Minibinder variants against a mycobacterial YlxR domain-containing protein

One arginine on a strand of the target meets a leucine, a phenylalanine and an aspartate of the starting binder at once. Arginine can serve all three, since it offers a carbon chain and a flat tip for packing as well as a positive charge. The target is a YlxR domain-containing protein from Mycobacteriaceae, and the binder is a three-helix miniprotein of 81 residues. All structures and binding effects here are computed, not measured.

Target sequence: MTVDYAVIQRETPAPERPHRRTEGPVRTCVGCRKRELAVDLLRVVAVWHGNGECAVTVDHTGNLPGRGAWLHPTDRCLEAAIRRRAFGRALRVTGSPDTSAVVEDVRAQEALTDSPSPAREQAAKNMSTP

Starting binder: PEEEIREAEKMLNLAIYEVNYVLKNFKVSKYTARSLITGLKRAIKLFEKLKKASEKDFERIDNELYDVGIDIFNIVDDIYD

Co-folded model of the target and the binder:
Amino acid sequence: MTVDYAVIQRETPAPERPHRRTEGPVRTCVGCRKRELAVDLLRVVAVWHGNGECAVTVDHTGNLPGRGAWLHPTDRCLEAAIRRRAFGRALRVTGSPDTSAVVEDVRAQEALTDSPSPAREQAAKNMSTP
Amino acid sequence: PEEEIREAEKMLNLAIYEVNYVLKNFKVSKYTARSLITGLKRAIKLFEKLKKASEKDFERIDNELYDVGIDIFNIVDDIYD
């Protein structure tokens, strides 16, 4: 152990940890940056198509190869991640990968878990620009 | 902006705690340890800048700090895997 502990000895109170790793793997949502159990987040990966385009794909089984990123399956976290270009940075890809598959998946999940939501419909109108 | 600084500080403190923990309790390669320490030094610098940032620079610095934080957490999480 030759790491210089003086740099990381900044005095800090013990932080609140929302989840213990004995409950399962812990990951960070790239939208809101909160730490969650991986089971509560969507895993996404970058996939390159034969035409050289890169897309962000949802990995429902956890079996797709490559570096993953995790996201709450909500419009708020999805929109924050897209606005910040967080998918590209977290997945270590250059440029602006296509996020349409993740958008479709998140919106489908919200439709299944909740009957029509006036708040979500209002937010979609405010964010949509033809 | 004081609430966003408070949230940034919480994230930074958690990152420091998590890095300390994995460096003490896991066999971590020299390259990985260097990446974590470099990341923490960068995050600390960005946080100090954030506390002094003008209105024009605040959002940019906050975004950069959070991106560095996510990079640190990704490395930490890989160590647990």

That arginine is target Arg35, and its binder partners are Leu14, Phe73 and Asp77. Helix 1 of the binder also runs along target Ile8 to Pro15, helix 2 touches target Ile8, and helix 3 faces several more target arginines. Each variant is built on the working design, the best so far, and compared with it. Changes carry forward only where stated.

Variant 1. Taken alone, glutamate 18 to glutamine may well bind as tightly as the working design, by prediction. On helix 1, the glutamate only grazes target Arg21, and the glutamine only grazes target Arg35, so there seems to be little to lose in this arrangement. The binder shifts, adding a hydrogen bond from its Asn63 to target Arg33 and a salt bridge from its Asp71 to target Arg67.

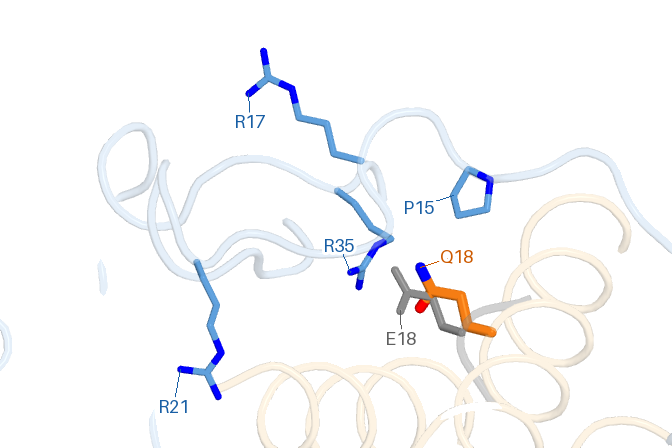
Glutamate 18 (old, gray) to glutamine (new, orange), with target Pro15, Arg17, Arg21 and Arg35 in blue. Only one of the repeated predictions is pictured each time, with dashes for its possible hydrogen bonds; the text goes by what most predictions agree on, which may be fewer bonds.

Variant 2. The aspartate 67 to asparagine mutant is expected to bind just as the working design does. This helix 3 position still rests against target Arg89 but loses its salt bridge to it. A new bridge from binder Glu18 to target Arg35 may compensate.

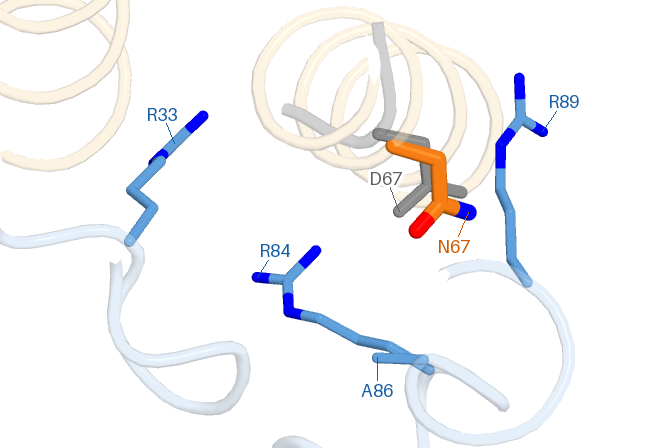
Aspartate 67 to asparagine, with target Arg33, Arg84, Ala86 and Arg89.

Variant 3. Against the working design, phenylalanine 73 to isoleucine likely loses on predicted binding. The phenylalanine on helix 3 lies against target Arg35. With isoleucine, the binder cannot be placed reliably, so its contacts are unknown. A flat ring plausibly covers an arginine better than a shorter, branched chain does.

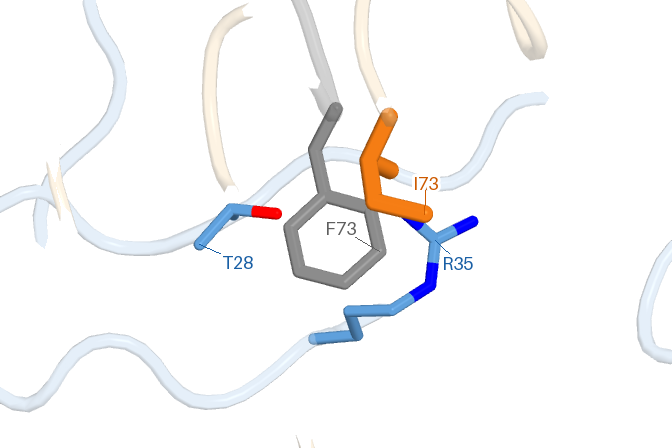
Phenylalanine 73 to isoleucine, with target Thr28 and Arg35.

Variant 4. Probably, tyrosine 17 to leucine leaves the modeled binder holding just as tightly. The tyrosine on helix 1 sits against target Pro15, while leucine finds no lasting partner. The binder repositions and its Glu18 pairs with target Arg21, perhaps offsetting the lost ring contact.

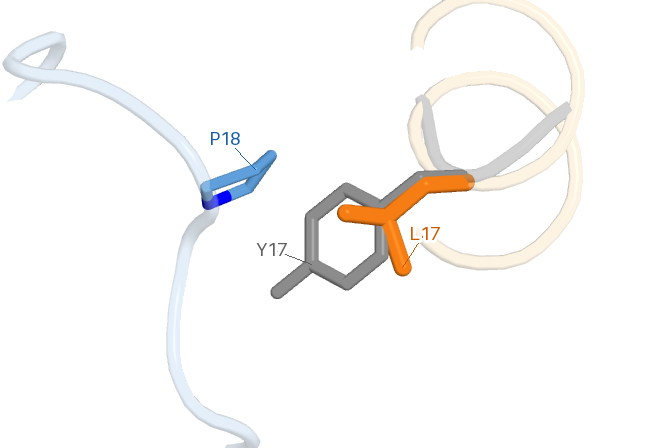
Tyrosine 17 to leucine near target Pro18, with the old binder laid onto the new pose.

Variant 5. The modeled complex suggests that asparagine 63 to glutamine does not change binding. On helix 3, the longer amide trades a hydrogen bond to target Arg84 for packing against target Arg89. Binder Ile16 also meets target Ile8, and binder Glu18 bridges to target Arg21 and Arg35, with no net benefit.

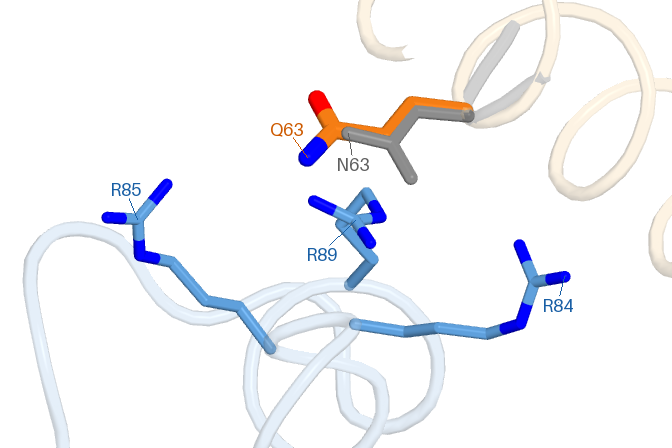
Asparagine 63 to glutamine near target Arg84, Arg85 and Arg89, with the old binder laid onto the new pose.

Variant 6. Taken together, aspartate 67 to serine and aspartate 78 to alanine may well match the working design in predicted binding. Both lie on helix 3. The small serine gives up the packing and salt bridge with target Arg89 and just brushes target Arg92, while position 78 has no stable contact in either form. The binder shifts, and its Glu18 pairs with target Arg21. Again, the charge at 67 appears dispensable.

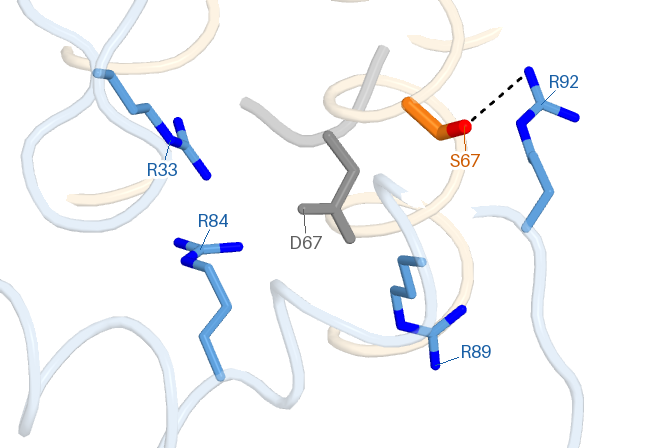
Aspartate 67 to serine, with target Arg33, Arg84, Arg89 and Arg92.

Variant 7. The aspartate 78 to asparagine mutant is predicted to bind more avidly, and becomes the working design. Neither side chain holds a target contact, but the binder settles differently: its Ile16 meets target Thr12, and its Glu18 and Asp71 form salt bridges with target Arg21 and Arg67, respectively. The benefit is presumably indirect. Losing the charge may not be the whole explanation, since alanine here brings no gain when paired with serine at 67.

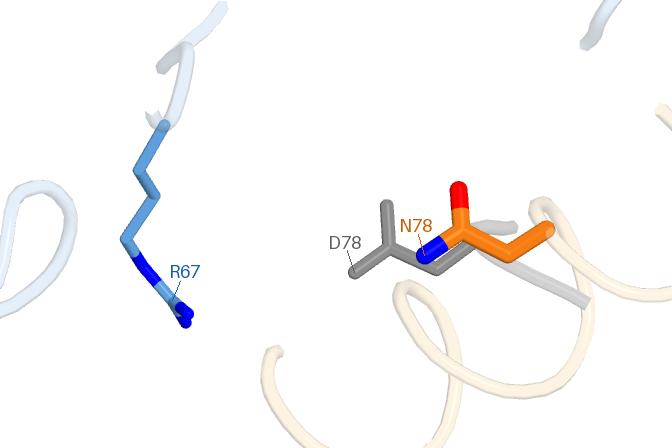
Aspartate 78 to asparagine, with target Arg67.

Variant 8. Against the working design, glutamate 18 to leucine likely loses on computed binding. The glutamate now has a salt bridge to target Arg21, which leucine exchanges for packing against target His19. The binder moves, its Asp77 and Tyr80 both let go of target Arg21, and Tyr80 turns to target His19. Losing three contacts to one arginine probably explains the cost.

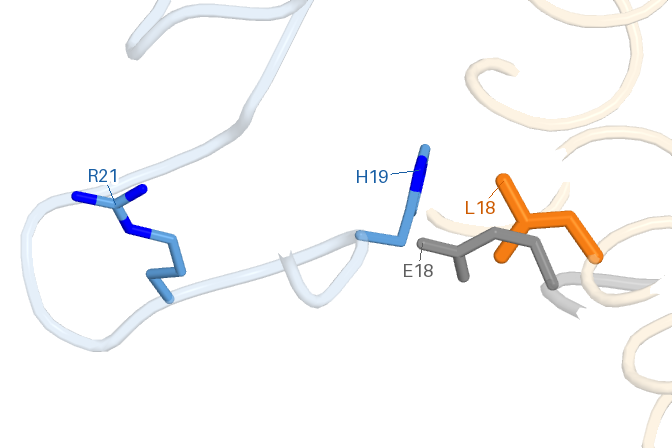
Glutamate 18 to leucine, with target His19 and Arg21.

Variant 9. Probably, asparagine 20 to leucine with aspartate 67 to glutamine leaves the modeled binder holding less tightly. On helix 1, leucine cannot make the asparagine's hydrogen bond to the backbone of target Ile8, and lies against target Tyr5 and Gln9 instead. Binder Gln67 touches target Ala86 and Arg89 without a salt bridge, though binder Glu64 supplies one to Arg89. The shifted binder also loses its contacts from Ile16 to target Thr12 and Asp71 to target Arg67. Neither change can be blamed alone.

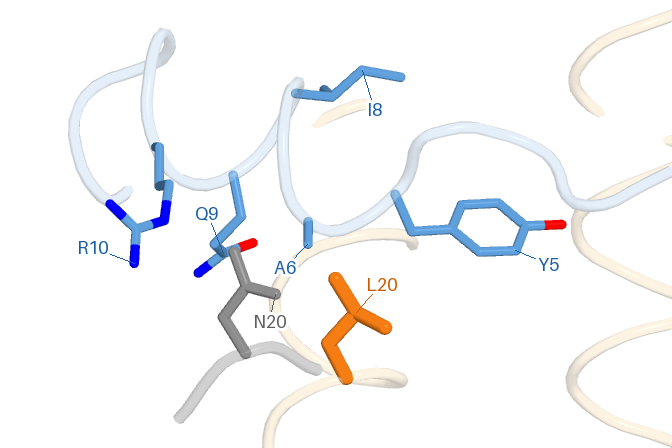
Asparagine 20 to leucine, with target Tyr5, Ala6, Ile8, Gln9 and Arg10.

Variant 10. Taken alone, asparagine 74 to aspartate may well leave predicted binding where it is. On helix 3, a glancing contact with target Arg67 becomes a salt bridge, and elsewhere binder Asn13 meets target Thr12. Binder Tyr66 loses its hydrogen bond to the backbone of target Cys29, so gains and losses may cancel.

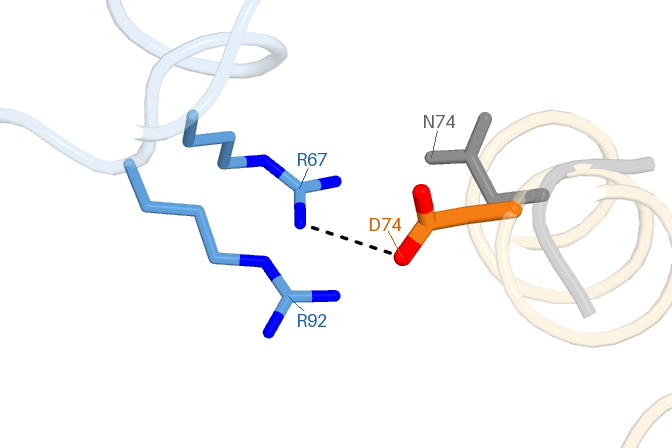
Asparagine 74 to aspartate, with target Arg67 and Arg92.

Variant 11. The lysine 30 to arginine mutant is expected to bind just as the working design does. This helix 2 position keeps its positive charge and has no regular target partner with either residue. Binder Asn13 picks up target Thr12, to no evident effect.

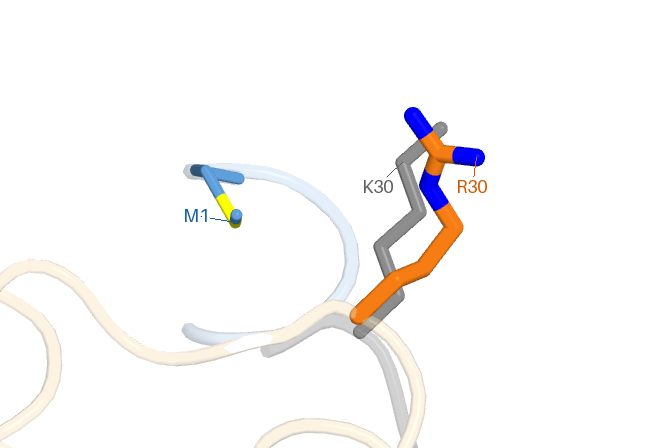
Lysine 30 to arginine, with target Met1.

Variant 12. Against the working design, phenylalanine 73 to tyrosine likely ties on predicted binding. The ring still covers target Arg35, while binder Leu14 leaves that arginine and binder Asn13 meets target Thr12. Set beside the isoleucine result, this suggests that the aromatic ring is what counts and the hydroxyl is merely tolerated.

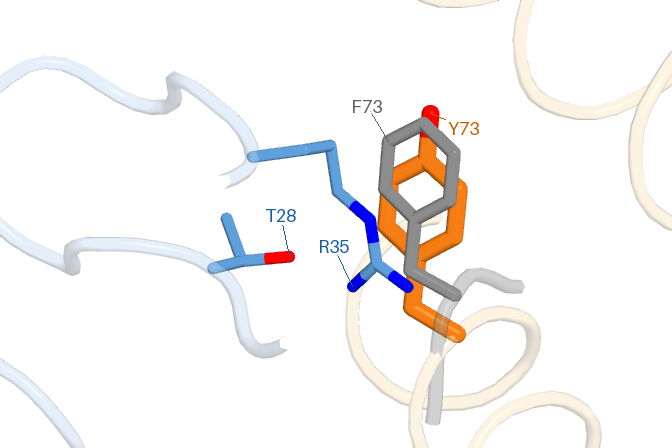
Phenylalanine 73 to tyrosine, with target Thr28 and Arg35.

Variant 13. Probably, leucine 14 to glutamate leaves computed binding just as tight. The leucine on helix 1 nestles against target Pro15 and Arg35, whereas the glutamate only skims Arg35 despite its complementary charge. New contacts from binder Glu18 to target Arg35 and binder Asn13 to target Thr12 may make up the difference.

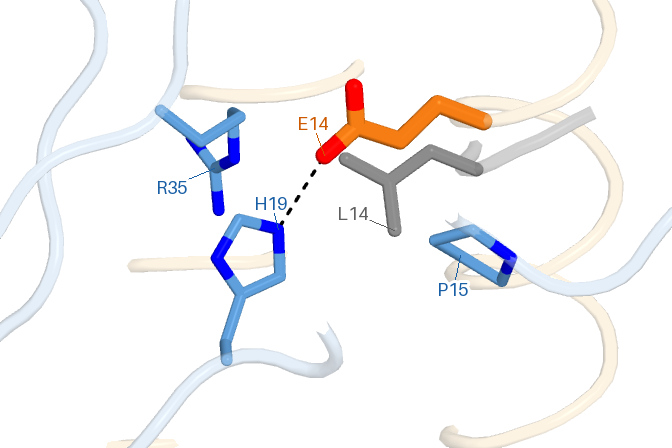
Leucine 14 to glutamate, with target Pro15, His19 and Arg35.

Variant 14. The modeled complex suggests that isoleucine 16 to glutamine does not alter binding. This helix 1 position switches its packing from target Thr12 to Val7, and binder Asn20 loses both its hydrogen bond and its packing with target Ile8. This part of the interface appears to tolerate rearrangement.

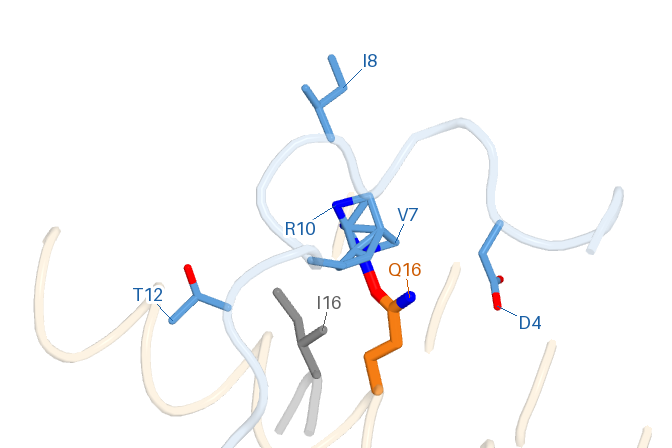
Isoleucine 16 to glutamine, with target Asp4, Val7, Ile8, Arg10 and Thr12.

Variant 15. Taken together, glycine 69 to alanine and isoleucine 72 to threonine may well give far tighter predicted binding, and both enter the working design. Neither helix 3 position engages the target consistently, before or after. Binder Glu18 gains a salt bridge to target Arg35 and binder Lys41 reaches target Val7, while binder Tyr66 releases target Cys29 and Val30. These contacts hardly explain so large a gain. Alanine favors a helix more than glycine does and might steady the fold, but the two changes are not tested separately.

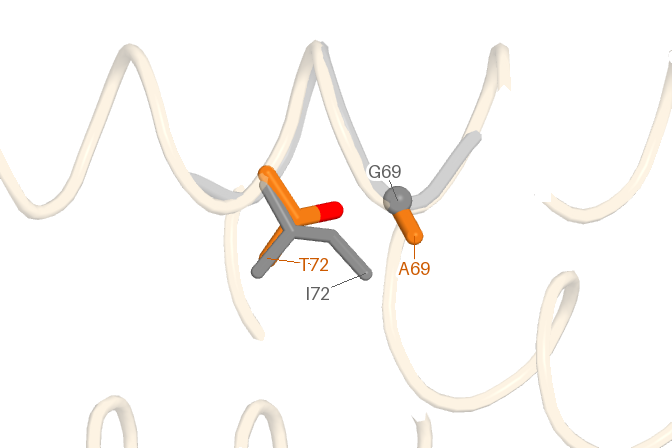
Glycine 69 to alanine and isoleucine 72 to threonine, with no target residue close enough to draw.

Variant 16. The glutamate 18 to glycine mutant is predicted to bind far less avidly than the working design. Salt bridges to target Arg21 and Arg35 give way to a faint touch on target His19. Binder Ile16 and Lys41 lose target Thr12 and Val7, although binder Tyr17 and Tyr80 gain target Pro18 and His19. Glycine may also loosen helix 1. The glutamate seems to matter once it forms salt bridges, which would explain why glutamine is harmless in the starting arrangement.

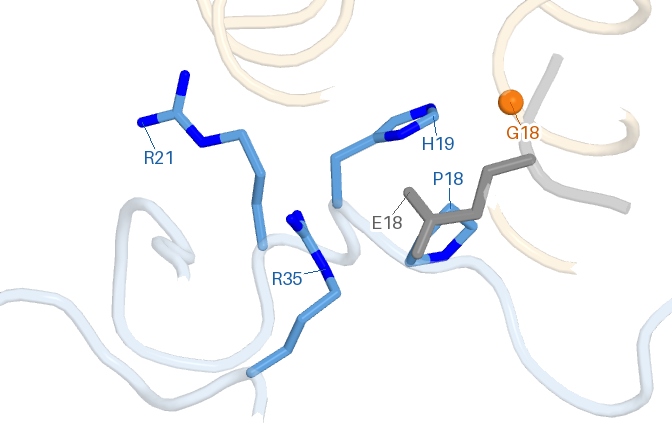
Glutamate 18 to glycine, with target Pro18, His19, Arg21 and Arg35.

Variant 17. Against the working design, glutamate 7 to arginine likely ties on modeled binding. The glutamate on helix 1 scarcely reaches target Lys34 and the arginine has no settled partner, which may be why reversing the charge is tolerated. Binder Glu18 swaps target Arg35 for Arg17, and binder Ile16 leaves target Thr12.

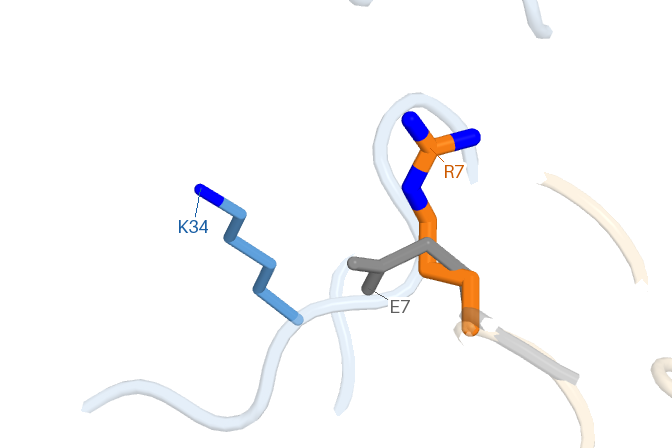
Glutamate 7 to arginine, with target Lys34.

Variant 18. Probably, aspartate 81 to tryptophan leaves predicted binding weaker. The binder's last residue gives up a salt bridge with target Arg27 to lie across target Arg21, Gly24 and Pro25. Binder Glu18 also loses target Arg35, and binder Ile37 loses target Val3. Broad packing appears to be a poor substitute for charge pairing on this basic patch.

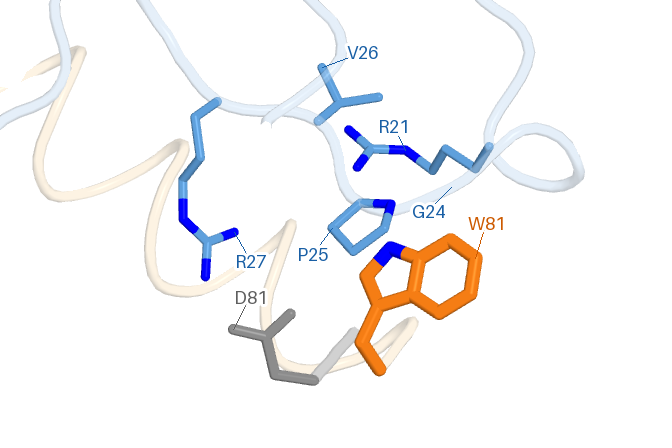
Aspartate 81 to tryptophan, with target Arg21, Gly24, Pro25, Val26 and Arg27.

Variant 19. The modeled complex suggests that tyrosine 66 to glycine tightens binding, and the change is kept. The tyrosine on helix 3 presses against target Arg33, which glycine hardly reaches. Binder Met11 now meets that arginine, binder Tyr17 meets target Arg17, and binder Leu40 meets target Ile8. Meanwhile, binder Asn20, Ile37 and Lys41 lose packing with target Ile8, Val3 and Val7, respectively. Removing the bulky ring may let the surfaces fit together better, despite glycine's usual cost in a helix.

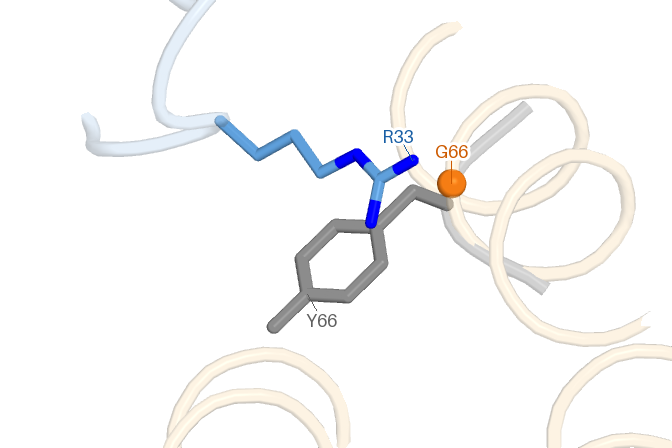
Tyrosine 66 to glycine, with target Arg33.

Variant 19 is the best design overall. It carries tyrosine 66 to glycine, glycine 69 to alanine, isoleucine 72 to threonine and aspartate 78 to asparagine. Its predicted binding is far better than that of the start, and its interface is modeled with confidence.

Final binder: PEEEIREAEKMLNLAIYEVNYVLKNFKVSKYTARSLITGLKRAIKLFEKLKKASEKDFERIDNELGDVAIDTFNIVDNIYD

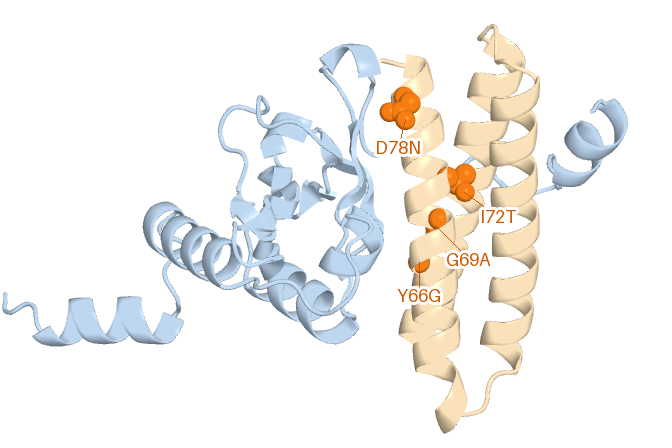
The whole final complex, with the target pale blue, the binder pale orange and the side chains that differ from the start as orange spheres.

The predictions favor a binder that meets this arginine-rich target with acidic side chains and close packing. Binder Glu18 and Asp77 each pair with target Arg21 and Arg35, while binder Phe73 and Leu14 cover Arg35 and binder Tyr80 covers Arg21. Binder Asp81 pairs with target Arg27. The best-supported preferences are an acid at 18 and 81 and an aromatic ring, phenylalanine or tyrosine, at 73.

Further salt bridges join binder Asp62 to target Arg33, binder Asp71 to target Arg67 and Arg92, and binder Lys41 to target Asp4. No variant tests these, nor binder Asp77 or Tyr80. Binder positions 7, 14, 16, 17, 30, 63, 67 and 74 each accept a substitution with little predicted effect, so an extra salt bridge is no guarantee of improvement.

The predicted gains come from residues that end up making little or no direct contact: glycine at 66, asparagine at 78, and alanine at 69 together with threonine at 72. The predictions disfavor leucine or glycine at 18, isoleucine at 73, tryptophan at 81, and the combination of leucine at 20 with glutamine at 67.